Researcher: The target is a phage tail assembly protein from Pectobacterium.

Target sequence: MNTDVQTEIIVLSSKITDDKTKMSYEQVELREPLLVQVEQFYAVSKKDGGLAGMRTLVALVGNISEQVVKNMAYSDFKKCQGYLIAFLDDTPSTNGGS

Starting nanobody sequence: QLQLVESGGGLVQAGGSMRLSCAASGSVSDYTMGWHRQAPGKQRELVAAIFDTRTIYDDSVKGRFTISRDNTKNTVYLQMNSLKVEDTAVYYCARKEIGFGFTTYWGQGTQVTVSS

Here is the predicted structure of the unmutated complex.
């Protein structure tokens, strides 16, 4: 089963509880980001680096707080990153591009 | 700098098959690798991506295209079956990275032309 444009479920290696809402998460549901979410990714990345940008993007797309993302096992976060980054583009840079 | 070189494109009749290759001068493991395409007059779009054991496909190619990689050869493949005229485009290989910023490395592209 290939990941479709609907959603991608990332099962977390441990349950994470949001300190403020007390909601617990055992998985994160991701999907192709909206333009406004991608814009926020680039804004945060420019200011605080690509990892911070991706943390923000996972939070926005997954509809979870930044605190929940920060508490993910790094291997779980990398799965989220690997999925979301597939939808991100940059201008061609290798040979002067178009 | 990382070099990505696509090959395997050309002219093919509708219903036919073609396999694209992307030879990388560095690792293709541990990165999200993608195939994108740009048809005349259209924006470049994601066709397929591979990361870890997961794959992503655009709905228009799902069931017809298969992305894969060979980490020992630093090569990514796109097997394209049941080709349609609307698959005509320049196909680009990409390696996508997060570090201090976001960077995409692109190849120069290979033309795929599907004739009816």

Modeller: The structures and their effects on binding are computed estimates, untested by experiment.

Researcher: Binder Phe51, in CDR2, rests against target Lys78 and Gly82. What does F51E do?

Modeller: Predicted affinity falls sharply, and no reliable binding pose emerges. A charged carboxylate probably cannot replace an aromatic ring lying over the helix surface that glycine leaves exposed. The starting design remains the template.

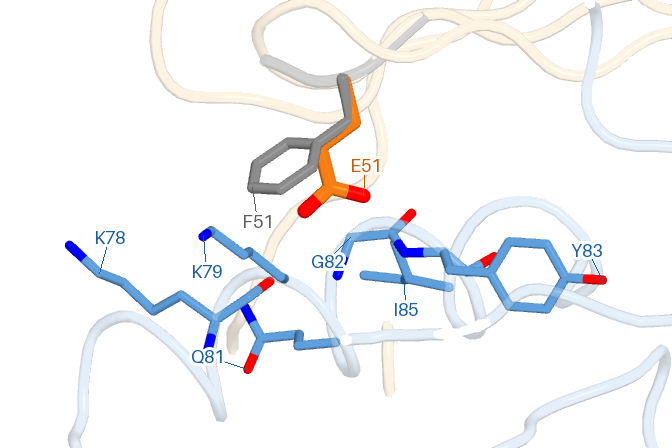
F51E overlaid on the earlier pose near target Lys78 and Gly82, with the old side chain gray, the new one orange and target residues blue. Only one of the repeated predictions is pictured each time, with dashes for its possible hydrogen bonds; the text goes by what most predictions agree on, which may be fewer bonds.

Researcher: What about F51G with G99T? Binder Gly99, in CDR3, grazes target Gly50 and Leu51.

Modeller: This candidate is a far poorer predicted binder and cannot be placed with confidence. Losing the ring is a plausible cause, though the two edits cannot be separated.

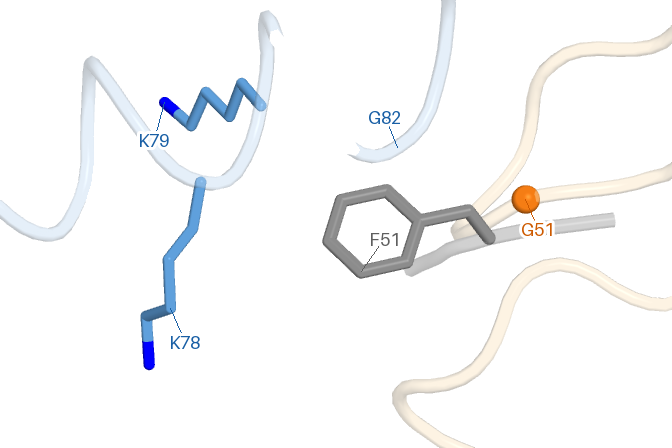
F51G beside target Lys78, Lys79 and Gly82.

Researcher: In CDR1, binder Thr32 hydrogen-bonds to the backbone of target Gly82 and contacts Ile85 and Ala86 on the same helix. How does T32F fare?

Modeller: It is expected to hurt badly, and the pose becomes uncertain. Phenylalanine lacks the bonding hydroxyl and may be too bulky so close to the helix.

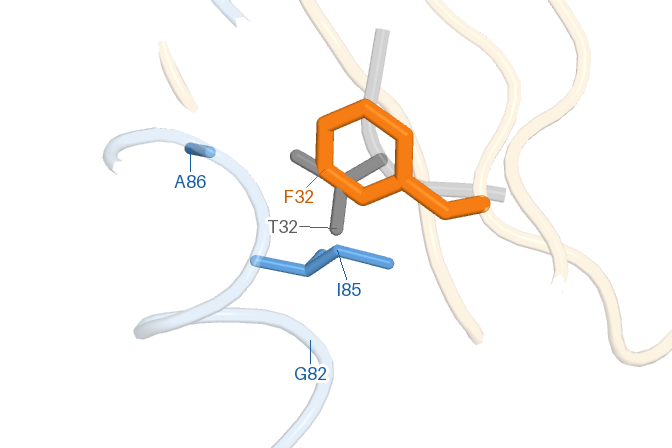
T32F with target Gly82, Ile85 and Ala86.

Researcher: In CDR3, binder Ile98 sits among target Phe41, Gly50, Met54, Gln81 and Ile85, while binder Phe100 shares a backbone hydrogen bond with target Gly50. What happens with I98L and F100Q?

Modeller: Predicted affinity rises, and both edits enter the template. Leu98 keeps those contacts except target Ile85, and Gln100 keeps the backbone bond, which needs no ring. Leucine may fit the largely nonpolar pocket better, or glutamine may suit an exposed spot, but neither edit can take the credit alone.

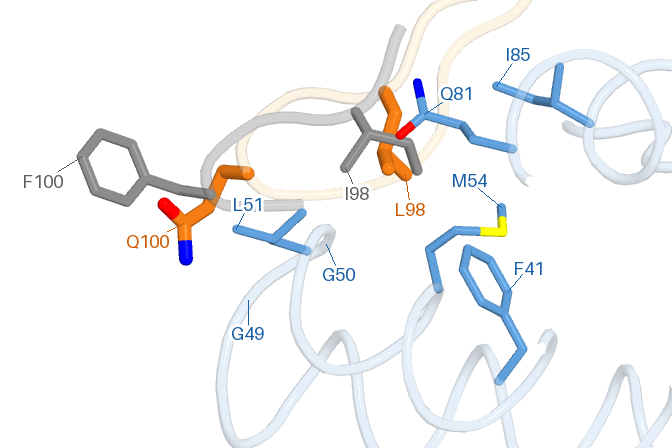
I98L and F100Q near target Phe41, Gly50, Met54, Gln81 and Ile85.

Researcher: Binder Phe102, also in CDR3, contacts target Phe41, Tyr42, Ile85, Leu88, Asp89 and Asp90. And F102L?

Modeller: It is predicted to boost binding and is carried forward. Leu102 reaches the same residues, and binder Gly99 gains a backbone hydrogen bond with target Gly50. A smaller hydrophobic side chain may let the loop settle more comfortably.

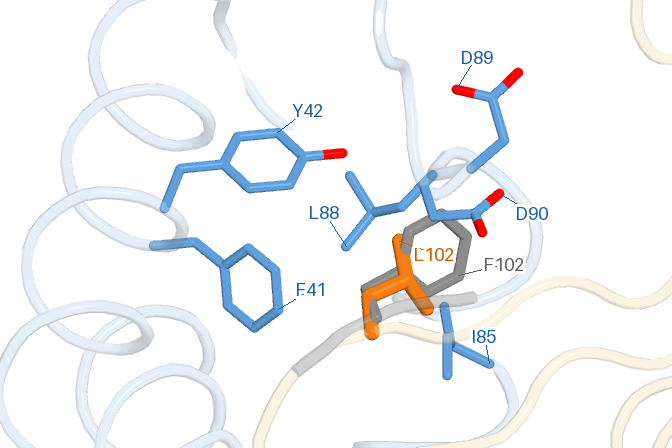
F102L among target Phe41, Tyr42, Ile85 and Leu88.

Researcher: Binder Glu97 in CDR3 only brushes target Ile85. Does E97V change anything?

Modeller: Predicted affinity falls. Val97 makes no closer contact, and binder Leu102 loses target Phe41. The effect may be indirect, through the shape of the loop.

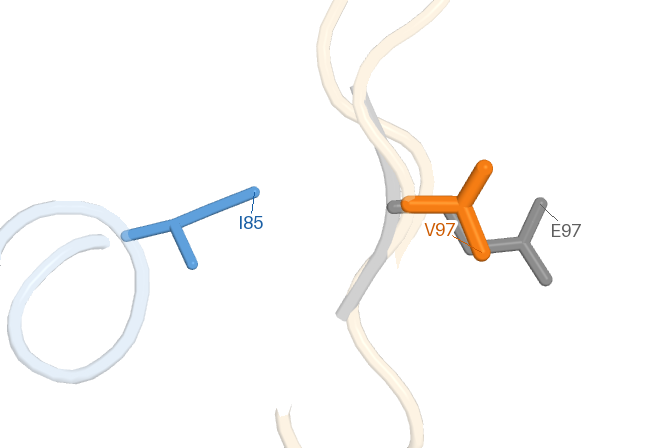
E97V next to target Ile85.

Researcher: Its neighbour, binder Lys96, lies against target Ile85 and hydrogen-bonds to the target backbone at Ala86 and Leu88. What follows from K96D?

Modeller: The candidate is a much poorer predicted binder, with no dependable pose. Lysine can donate hydrogen bonds to carbonyls at the end of the helix. Aspartate is shorter and negative, so it probably forfeits that anchor.

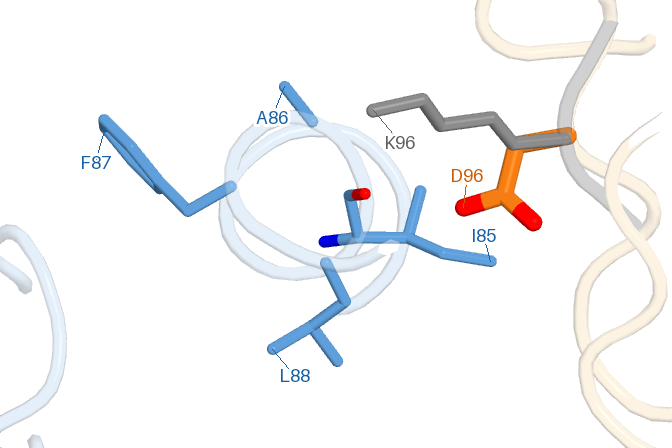
K96D overlaid on the earlier pose, with target Ile85, Ala86, Phe87 and Leu88.

Researcher: Binder Ala49, in CDR2, makes glancing contact with target Ala86. What does A49V give?

Modeller: A steep fall in predicted affinity. Val49 now presses on target Ala86, binder Asp52 reaches target Lys79, and binder Lys96 bonds to the backbone of target Ile85. However, binder Thr32 loses target Ala86, and binder Leu46 and Ile56 lose target Phe87. The added bulk seems to prop its neighbours away.

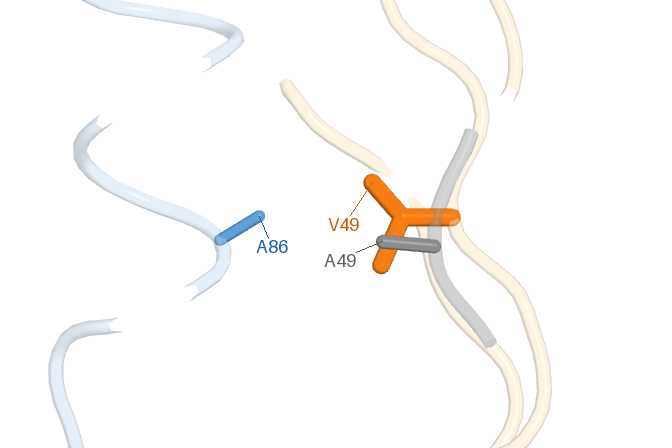
A49V facing target Ala86.

Researcher: And A49L, replacing the same alanine?

Modeller: This too is predicted to diminish binding greatly. Binder Leu49 and Leu46 meet target Ala86, but the pose shifts. Binder Thr32 loses both its bond to target Gly82 and its contact with Ala86, while binder Leu46 leaves target Phe87. There appears to be room for only a small side chain.

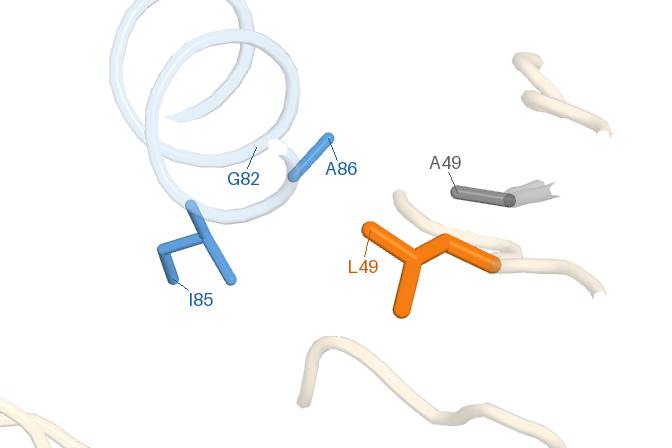
A49L with target Gly82, Ile85 and Ala86.

Researcher: Binder Thr104, in CDR3, hydrogen-bonds to target Asp90 through both backbone and side chain. How does T104R compare?

Modeller: It is expected to hurt. Arg104 only skims the target loop from Leu88 to Thr91, forming no salt bridge despite the aspartates there. Binder Leu98 gains target Ile85, but binder Lys96 loses its bond to target Leu88, and binder Trp106 loses target Asp89. The long side chain probably fits too poorly to exploit its charge.

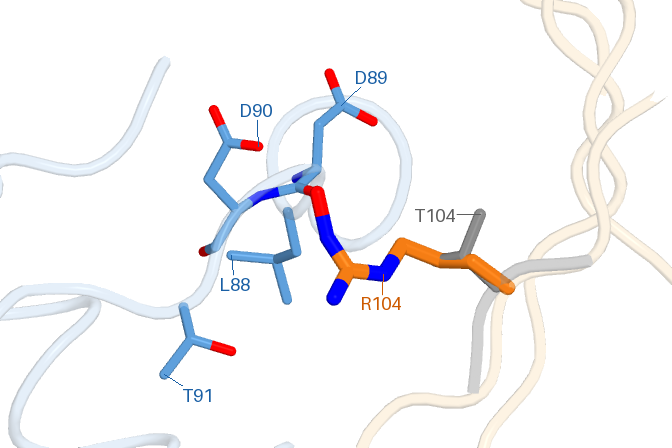
T104R alongside target Leu88, Asp89, Asp90 and Thr91.

Researcher: In the template, binder Phe51 covers target Gly82 and Tyr83, and binder Leu102 occupies the patch around target Phe41 and Tyr42. What about F51R with L102M?

Modeller: Together they make a poorer predicted binder. Arg51 loses target Tyr83, and Met102 loses target Tyr42 and Asp89. Hydrogen bonds appear to target Thr91 and Gln6, but binder Leu46, Lys96 and Trp106 each give up an interaction. Lost packing may outweigh the new bonds, and either edit could be responsible.

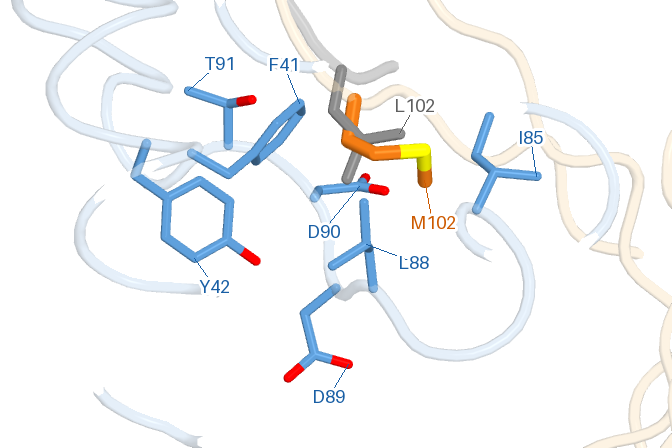
L102M near target Phe41, Tyr42, Leu88 and Thr91.

Researcher: What if that ring over target Gly82 and Tyr83 is replaced through F51L alone?

Modeller: Predicted affinity falls a long way. Leu51 retains target Gly82 but not Tyr83. Hydrophobicity alone seems insufficient, which suggests that the broad, flat ring matters.

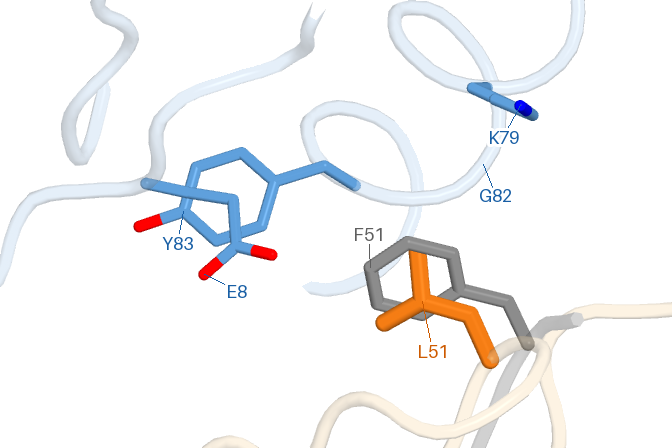
F51L beside target Lys79, Gly82 and Tyr83.

Researcher: Returning to binder Thr104 and its bonds with target Asp90, what does T104I do?

Modeller: It is expected to help, and joins the template. Ile104 trades those bonds for packing against target Asp89 and Asp90. In the binder framework, Arg44 gains a salt bridge with target Asp89, and Trp106 a hydrogen bond to target Asp90. Binder Leu98 regains target Ile85, although binder Gly99 loses its backbone bond. Isoleucine may seat the acidic loop where other residues can supply its polar partners.

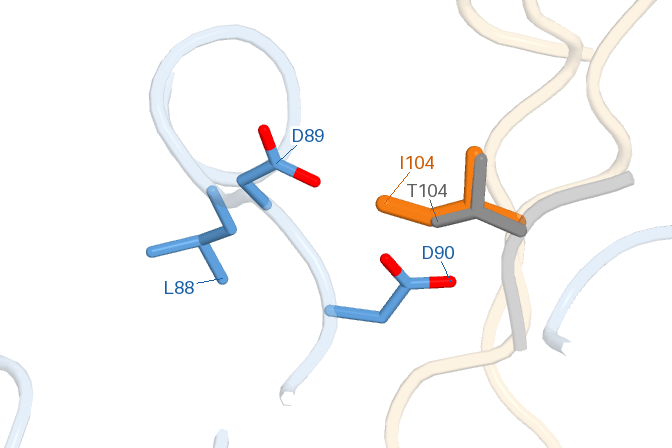
T104I with target Leu88, Asp89 and Asp90.

Researcher: Binder Glu97 still has only marginal contact with target Ile85. How does E97L fare?

Modeller: It is predicted to diminish binding. Leu97 finds no stable target contact. Binder Lys96 gains a bond to the backbone of target Ile85, but binder Leu98 loses that residue and binder Leu102 loses target Phe41. As with valine, a nonpolar replacement may disturb the loop.

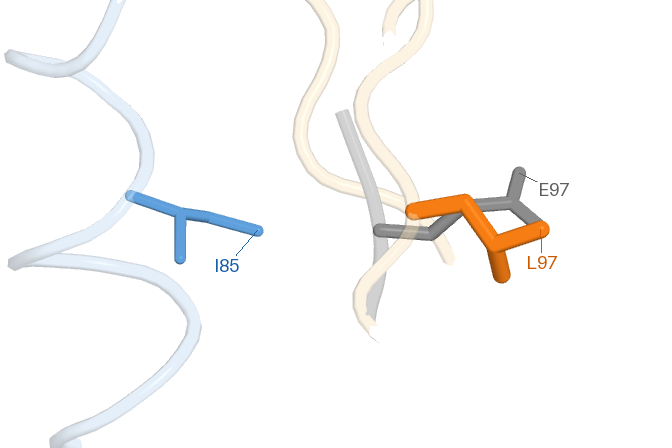
E97L near target Ile85.

Researcher: Binder Gln100 bonds to target Gly50 through its backbone, and binder Leu102 touches target Phe41, Tyr42, Ile85 and Leu88. What if Q100F and L102F restore both phenylalanines?

Modeller: Predicted affinity falls. Both positions keep their partners, so the contacts explain little beyond binder Leu98 losing target Ile85. The result agrees with the earlier preference for leucine at 102 but does not isolate position 100.

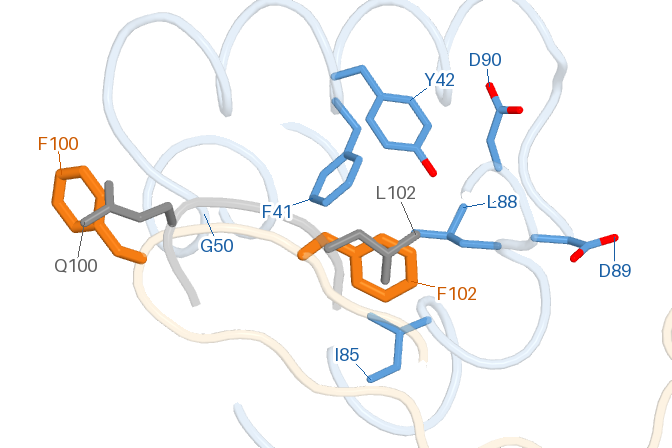
Q100F and L102F with target Phe41, Tyr42, Gly50, Ile85 and Leu88.

Researcher: Binder Phe51 lies on target Gly82 and Tyr83, while binder Asp52 just reaches target Lys79. What about F51S with D52Q?

Modeller: The pair is expected to hurt. Ser51 keeps only target Gly82, and Gln52 grazes target Lys78 and Lys79. Binder Thr53 gains target Glu8 and Lys79, while binder Arg54 gains target Tyr83 but loses its bond to the backbone of target Ile9. These rearrangements may partly offset the missing ring.

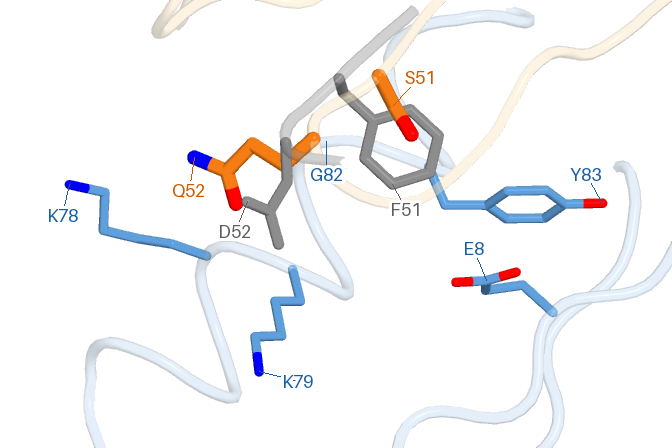
F51S and D52Q near target Glu8, Lys78, Lys79, Gly82 and Tyr83.

Researcher: Which candidate ranks highest overall?

Modeller: The template carrying I98L, F100Q, F102L and T104I, a far better predicted binder than the start.

Its sequence: QLQLVESGGGLVQAGGSMRLSCAASGSVSDYTMGWHRQAPGKQRELVAAIFDTRTIYDDSVKGRFTISRDNTKNTVYLQMNSLKVEDTAVYYCARKELGQGLTIYWGQGTQVTVSS

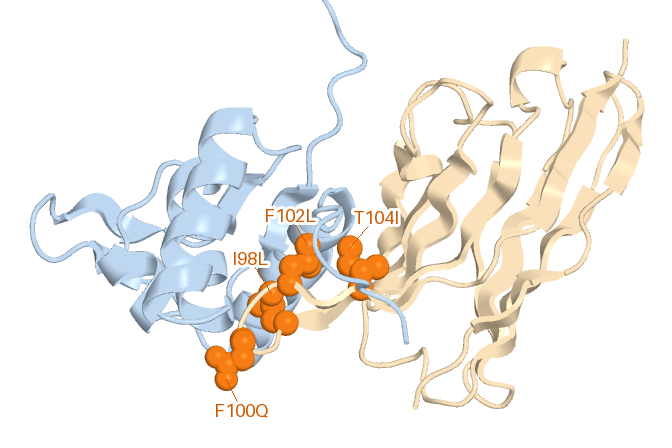
The final complex, with the target pale blue, the binder pale orange and side chains that differ from the start as orange spheres.

Researcher: What does this target want from a binder?

Modeller: The predictions favor a close fit along the target helix bearing Gly82, Tyr83, Ile85 and Ala86. On the binder, that means an aromatic ring at 51, a compact hydrogen-bonding threonine at 32, a small alanine at 49, and lysine at 96 to reach the backbone carbonyls.

Binder leucines at 98 and 102 suit the hydrophobic patch around target Phe41, with clearer evidence for 102, while binder position 100 makes its contact through the backbone. At the target's Asp89 and Asp90, the favored arrangement is packing from binder Ile104 with polar contacts from framework Arg44 and Trp106. Binder Arg54 adds a salt bridge to target Glu8.

On the binder, the predictions argue against extra bulk at 32 or 49, losing the ring at 51, aspartate at 96, nonpolar replacements for Glu97, and arginine at 104.